Client: This site mixes greasy and aromatic side chains with several arginines. How does a binder cover the first kind while accommodating the charges of the second?

Consultant: That is the problem posed by this DUF192 domain-containing protein from Coriobacteriaceae. Nonpolar surfaces generally favor close-fitting nonpolar partners, while arginines favor water, acids or other hydrogen-bond acceptors. Every structure and outcome here is a computational prediction, with no experimental measurement behind it.

Client: The target is: MSFKYDIPCVATTRSGAEVPLSLRAAKTFRDKAIGYMGARSIAKFCGTVYSRGRSFHTLFMRIPVDVCWIGRFDPSNQSWPVVSLDASVAPWRILFAPRGAVGGIEVAPGTFTESDRPLLIRRLD

The starting design, an 84-residue minibinder, is: MGELTEEQEEKIEKIIRIRMKELQKKMKKYRKIIEKLEKLIEKEEDPEKKEELEEEYERVYDIGLKKAKKAIEEIEEEIEKVKQ

The predicted pose of the binder on its target:
């Protein structure tokens, strides 16, 4: 199945900065788990959202990845609250969602910093 | 396929947690070899020897990656049974 980055979003950070994102949706465990395995890069501002899933892995990753742990989608403002950020997660890890998170958004490494982490990611479509 | 029950979601998350931890343990040998090769490649100054190390790195990486993807497909099949 071909992934397309067809979900335009904007992240708002602690400082109020707005970071554009182009996301693709992982609808199955397979799509989420394979994700960026073997990839040598992730395009700038691109990433993958999995709206349900309490674990994440980087086995066989060649590059690190930023992981935004998200809560339930809020249709009133078309957004996911960001519970926390794991910036530049190294390959060969397994992570579990913190309390309050029900899914995650993985993006290219260096998209966010922990000092100015994302608080909210809003869909623009 | 319809909306999952809370019981199904919990069962699926338990399968994923257990099986991914097992996979991590099984892939430890590949991680160790890959990390060793990365260090050797970084230190090697002879272009021909460096290329030989890089070829070995890619070979081990591809073998391990293929096995990991196969395990992920097996986990997906287990998940699909829960949804039935």
């Amino acid at each position: 199945m071909s992934f397309k980055y067809d979900i335009p979003c904007v992240a708002t950070t602690r400082s109020g900065a707005e970071v554009p994102l182009s996301l693709r949706a992982a609808k199955t465990f397979r799509d989420k788990a394979i994700g960026y395995m073997g990839a040598r890069s992730i395009a700038k501002f691109c990433g993958t959202v999995y709206s349900r899933g309490r674990s994440f892995h980087t086995l066989f990753m060649r590059i690190p990845v930023d992981v935004c742990w998200i809560g339930r989608f809020d249709p009133s403002n078309q957004s996911w609250p960001v519970v926390s950020l794991d910036a530049s997660v190294a390959p060969w890890r397994i992570l579990f969602a913190p309390r309050g998170a029900v899914g995650g958004i993985e993006v290219a490494p260096g998209t966010f910093t922990e000092s100015d982490r994302p608080l909210l990611i809003r869909r623009l479509d | 396929m319809g909306e999952l029950t809370e019981e199904q979601e919990e069962k699926i998350e338990k399968i994923i947690r257990i099986r991914m931890k097992e996979l991590q343990k099984k892939m430890k040998k590949y991680r160790k070899i890959i990390e060793k090769l990365e260090k050797l490649i970084e230190k090697e100054e002879d272009p021909e020897k460096k290329e030989e190390l890089e070829e070995e790195y890619e070979r081990v990486y591809d073998i391990g990656l293929k096995k990991a993807k196969k395990a992920i497909e097996e986990i997906e099949e287990e998940i699909e049974k829960v949804k039935q």

Each mutant is built on the running best and compared with it, beginning with this design. What does Ile72Ala/Glu76Leu do?

Consultant: Computed binding goes down sharply. In the binder's second helix, Ile72 rests against target Phe29, Ala33, Ile34 and Met37, whereas alanine only grazes Ile34. Leu76 still meets target Phe29 and Arg30 but cannot make glutamate's hydrogen bond to the Arg30 backbone. Either loss could matter.

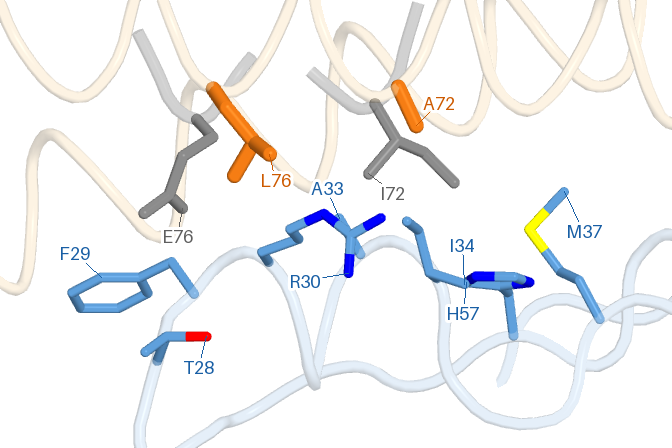
Ile72Ala/Glu76Leu near target Phe29, Arg30, Ala33, Ile34 and Met37, with old side chains gray, new ones orange and target residues blue. Dashes in these pictures mark polar contacts in a single prediction; some don't hold up in repeat predictions, and the text doesn't count them.

Client: And Lys21Phe/Leu65Phe?

Consultant: Computed binding stays about level, so neither is kept. Phe21, in the first helix, adds target Ile94 to the lysine's contact with Phe96. Phe65, in the second, meets target Met37 and Phe60 just as leucine does. Extra aromatic bulk brings no net benefit here.

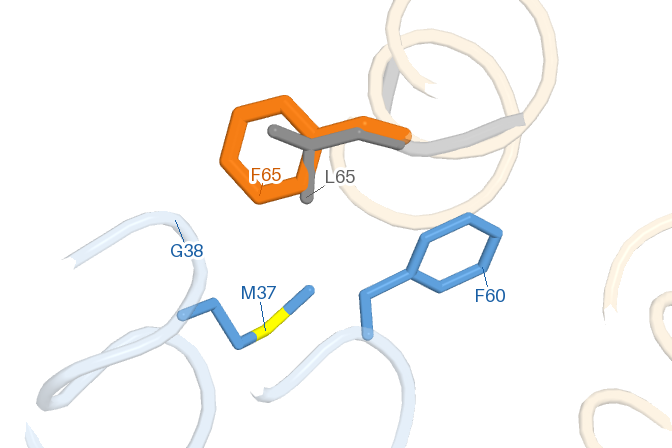
Leu65Phe beside target Met37, Gly38 and Phe60.

Client: What about Arg31Lys/Leu65Tyr?

Consultant: Computed binding goes up, and this becomes the running best. Lys31 keeps arginine's contact with target Trp92, and Tyr65 keeps leucine's with Met37 and Phe60. Binder Glu13 now reaches target Arg54, and binder Tyr61 gains a hydrogen bond to the target's Gly38 backbone. That bond also appears in the level Phe65 mutant, so it is an unlikely sole explanation, and neither substitution can take the credit alone.

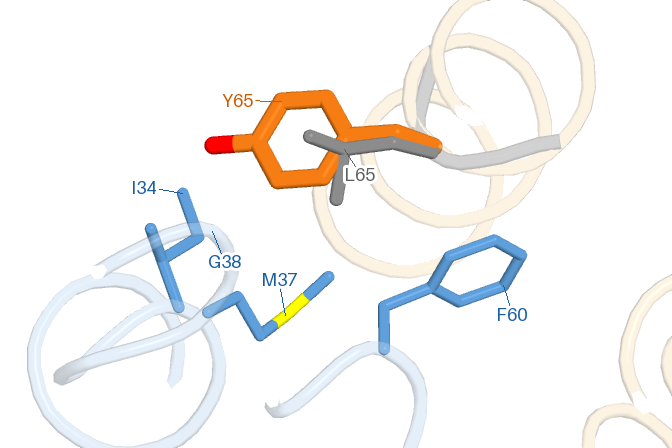
Leu65Tyr beside target Ile34, Met37, Gly38 and Phe60.

Client: How does Glu13Thr/Ile72Leu fare?

Consultant: Computed binding goes down. Thr13 hardly reaches target Arg54. Leu72 keeps target Ala33 and Met37 but trades Phe29 and Arg30 for His57, while binder Ile16 and Met20 also leave Phe29. Leucine is as greasy as isoleucine, so shape may matter here.

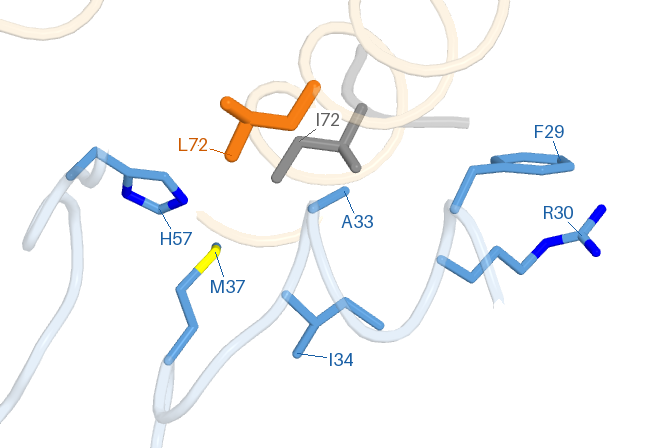
Ile72Leu among target Phe29, Arg30, Ala33, Met37 and His57.

Client: What happens with Glu9Thr/Tyr61Ile?

Consultant: There is a large drop in computed binding. Thr9 loses glutamate's salt bridge to target Arg52. Binder Tyr61 lies against the target's loop residues Gly38, Phe60 and Arg62 and hydrogen-bonds to the Gly38 and Phe60 backbone. Isoleucine, lacking both ring and hydroxyl, only brushes Phe60 and Arg62.

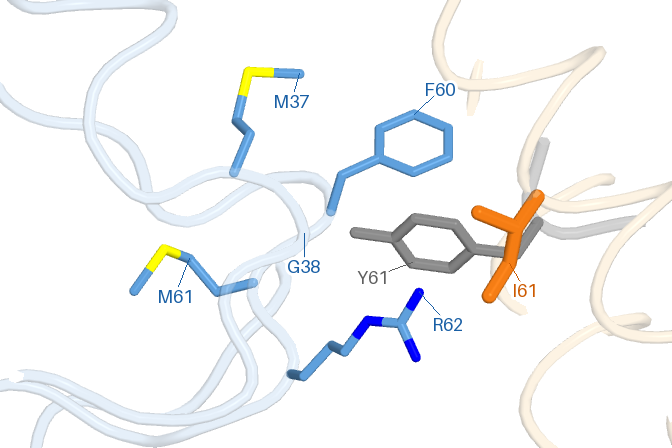
Tyr61Ile near target Gly38, Phe60 and Arg62.

Client: And Met1Lys/Tyr30Glu?

Consultant: Computed binding is essentially unchanged, and the running best stands. Neither residue at the binder's first position holds on to the target. Glu30 gives up most of tyrosine's contact with target Phe60, suggesting that this contact is dispensable.

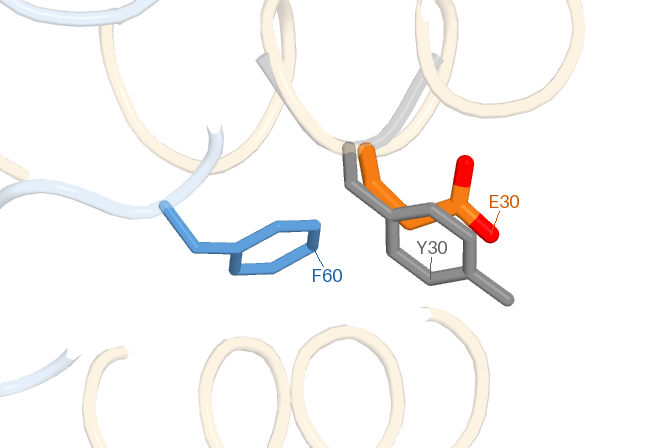
Binder Tyr30Glu beside target Phe60.

Client: What does Glu9Asp/Gln24Met give?

Consultant: It sends computed binding down. Asp9 retains the salt bridge to target Arg52, and Met24 meets target Leu59 and Ile94 as glutamine does. Elsewhere, binder Arg17 leaves target Phe96 and binder Tyr30 leaves Phe60. Contacts at the substituted positions don't explain the decline.

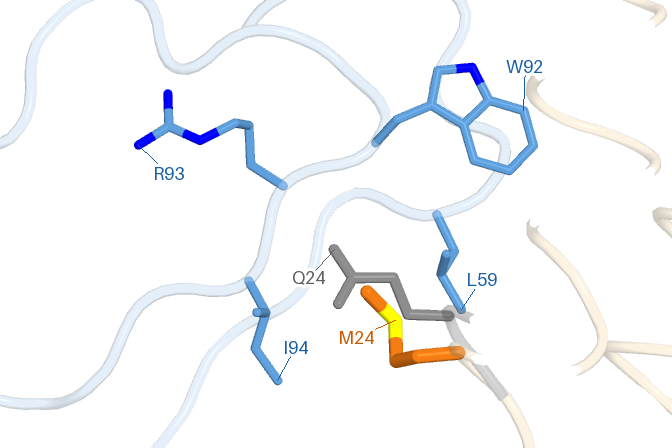
Gln24Met near target Leu59, Trp92 and Ile94.

Client: How about Glu9Lys/Ile34Val?

Consultant: Computed binding goes far down. Lys9 puts a positive charge where glutamate pairs with target Arg52, and the bridge disappears. The smaller Val34 still touches target Trp92. Binder Glu13, Arg17 and Leu23 also lose their contacts, so the charge reversal may unsettle much of the first helix, though valine could contribute.

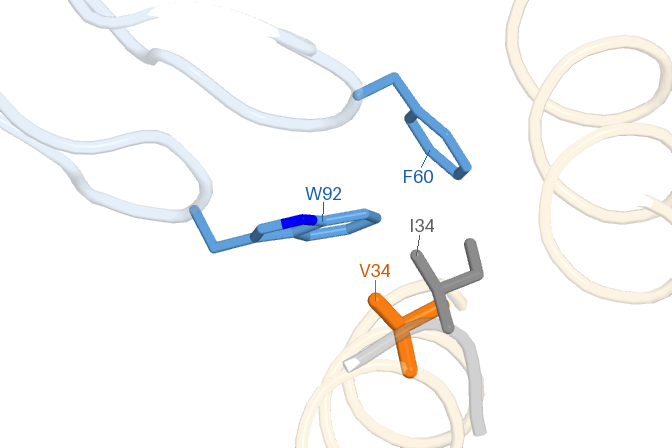
Binder Ile34Val near target Phe60 and Trp92.

Client: And Met1Ser/Glu13Asn?

Consultant: Computed binding holds about steady, so neither is adopted. Ser1, like methionine, has no lasting target contact. Asn13 lies against target Arg54 as glutamate does, so a negative charge seems unnecessary there.

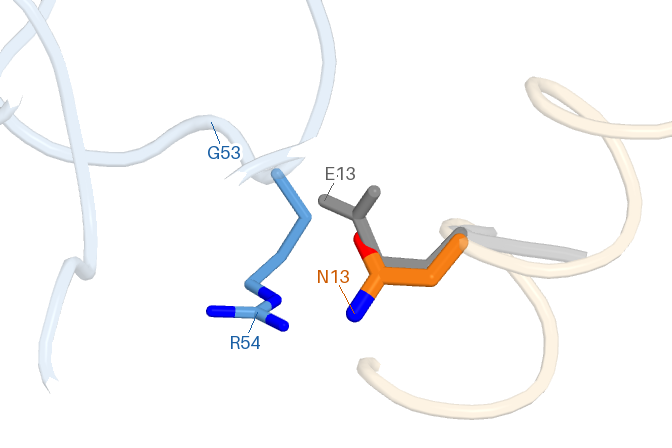
Glu13Asn beside target Gly53 and Arg54.

Client: What comes of Lys21Gln/Tyr61Ala?

Consultant: Computed binding goes down steeply. In the running best, Lys21 only skims target Ile94, and glutamine similarly skims Ile94 and Phe96. Ala61 loses tyrosine's backbone hydrogen bonds and most of its contact with target Gly38, Phe60 and Arg62. Together with the isoleucine mutant, this points to Tyr61 as an anchor.

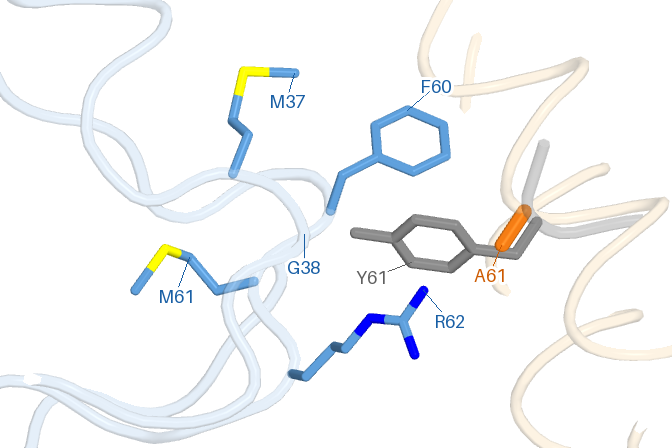
Tyr61Ala near target Gly38, Phe60 and Arg62.

Client: What about Leu23Ala/Glu73Asp?

Consultant: Down goes computed binding. Ala23 is too short to keep leucine's contact with target Leu59, while Asp73 preserves glutamate's contact and salt bridge with target Arg30. The lost nonpolar contact is the more visible explanation, though the shorter acid may also cost something.

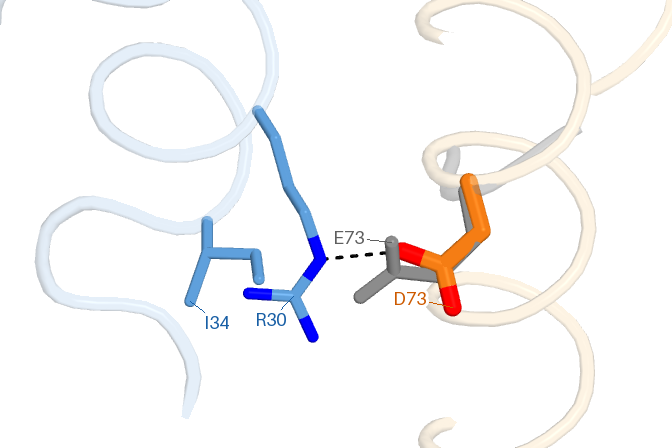
Glu73Asp near target Arg30 and Ile34.

Client: And Lys31Gly/Glu76Asn?

Consultant: The fall in computed binding is large. Gly31 loses nearly all of lysine's contact with target Trp92, and glycine tends to destabilize helices. Asn76 keeps the contacts with target Phe29 and Arg30, including the backbone hydrogen bond, but removes a negative charge beside that arginine. Both changes are plausible causes.

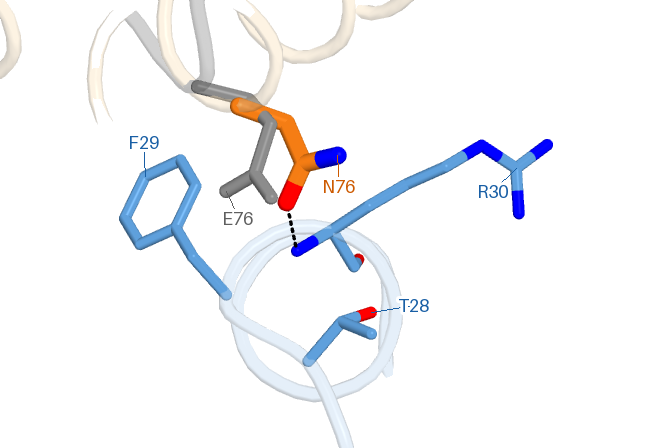
Glu76Asn beside target Thr28, Phe29 and Arg30.

Client: How does Met27Leu/Glu58Thr do?

Consultant: Computed binding goes down a long way. Leu27 touches target Phe60 as methionine does, but Thr58 abandons glutamate's salt bridges to target Arg40 and Arg62. The distant bridge between binder Glu9 and target Arg52 also goes. Leaving those arginines without an acid probably accounts for much of the drop.

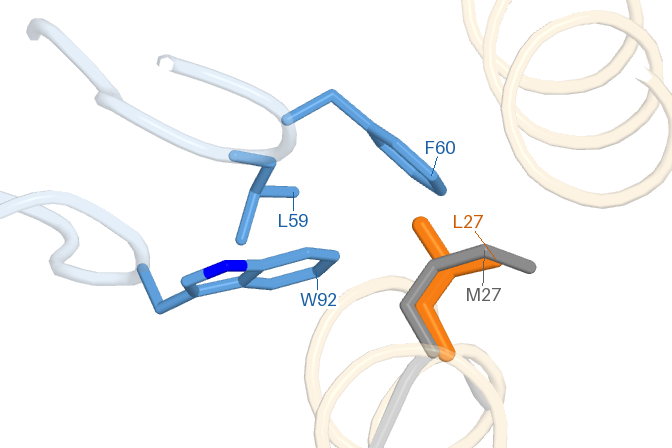
Met27Leu near target Leu59, Phe60 and Trp92.

Client: What about Glu73Ser/Ile75Ala?

Consultant: This pair takes computed binding down. Ser73 replaces the salt bridge to target Arg30 with a hydrogen bond from a neutral group. Ala75 still touches target Phe29 but offers less nonpolar surface than isoleucine. Each plausibly loosens the hold on this target helix.

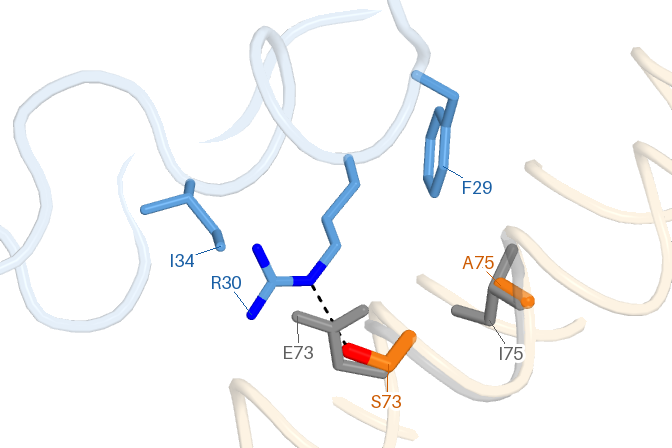
Glu73Ser/Ile75Ala near target Phe29, Arg30 and Ile34.

Client: And Lys21Asn/Tyr30Arg?

Consultant: Computed binding shows no real change, so the running best remains. Asn21 only grazes target Ile94, like lysine, and the binder's new Arg30 takes over tyrosine's contact with target Phe60. Binder position 30 thus appears to tolerate either charge.

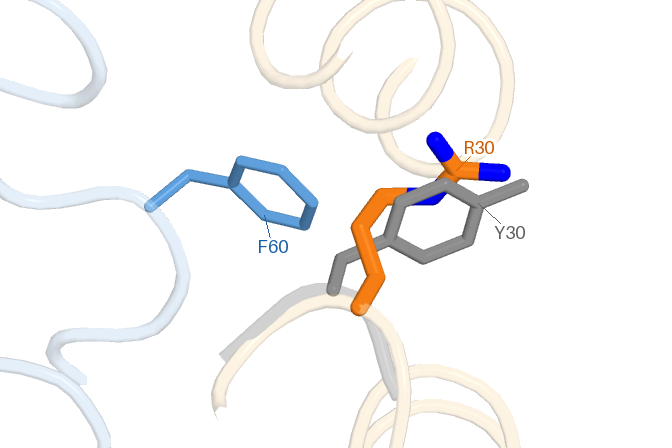
Binder Tyr30Arg beside target Phe60.

Client: What does Gln24Gly/Met27Asp do?

Consultant: Computed binding moves down. Gly24 surrenders most of glutamine's contact with target Leu59 and Ile94. Asp27 still meets target Phe60, but sets a carboxylate against a ring that should prefer methionine's nonpolar chain. Both new residues are also poor helix formers.

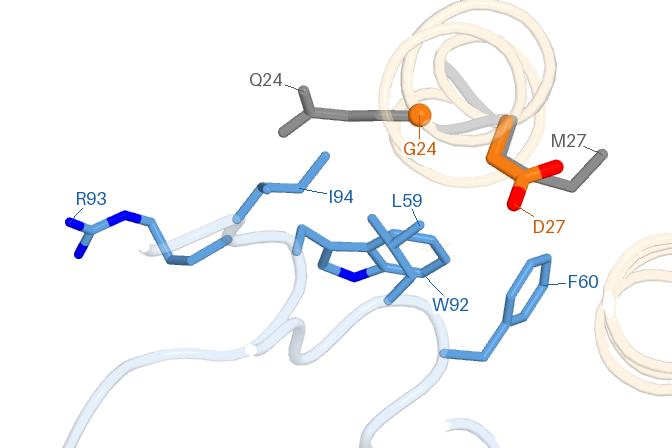
Gln24Gly/Met27Asp near target Leu59, Phe60, Trp92 and Ile94.

Client: And Lys21Leu/Glu76Asp?

Consultant: Computed binding goes up, making this the running best. Leu21, like lysine, has only a glancing contact with target Ile94. Asp76 loses glutamate's contact with target Phe29 but keeps the negative charge, the contact with Arg30 and the hydrogen bond to its backbone. A short acid may suit the start of that target helix, and leucine may stabilize the binder's own, but the contacts don't explain the gain.

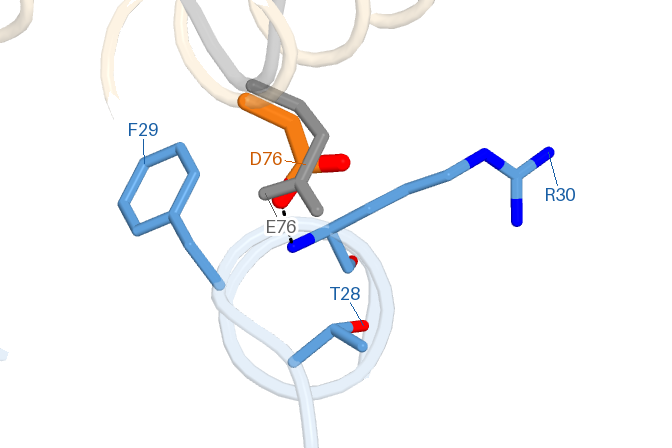
Glu76Asp beside target Thr28, Phe29 and Arg30.

Client: Which design is best overall?

Consultant: That one, carrying Lys21Leu/Arg31Lys/Leu65Tyr/Glu76Asp. Its computed binding is up from the start, and its interface is predicted with confidence.

Its sequence is: MGELTEEQEEKIEKIIRIRMLELQKKMKKYKKIIEKLEKLIEKEEDPEKKEELEEEYERVYDIGYKKAKKAIEEIDEEIEKVKQ

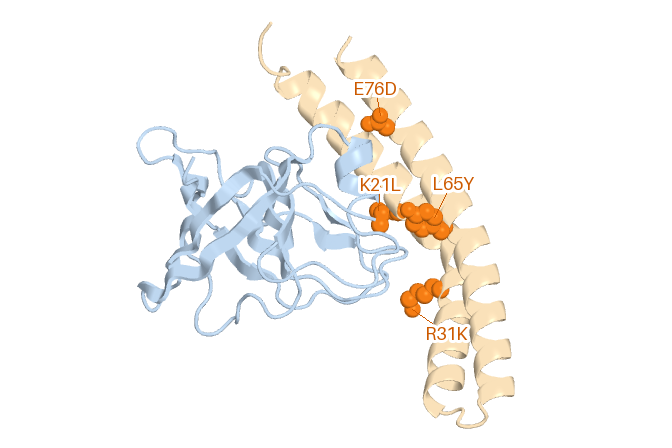
The whole final complex, with the target pale blue, the binder pale orange and side chains that differ from the start as orange spheres.

Client: So what does this target want from a binder?

Consultant: With substitutions always paired, single positions are inferences. The predictions favor a tyrosine at binder position 61, where the ring covers the target loop residues Gly38, Phe60 and Arg62 and the hydroxyl can bond to backbone. They favor nonpolar side chains at binder Ile72 and Ile75 against target Phe29 and its helix, Leu23 against Leu59, and Met27 against Phe60. Binder Tyr65 suits target Met37 and Phe60, Gln24 covers Leu59 and Ile94, and Lys31 lies along Trp92.

They also favor acids facing the arginines: binder Glu9 for target Arg52, Glu58 for Arg40 and Arg62, and Glu73 and Asp76 for Arg30. Binder positions 1, 21 and 30 look tolerant, and 13 accepts asparagine. The changes to avoid, by these predictions, are replacing Tyr61 with an aliphatic residue, shrinking or reshaping Ile72, trimming contacting helix residues to alanine or glycine, and neutralizing or reversing those four acids.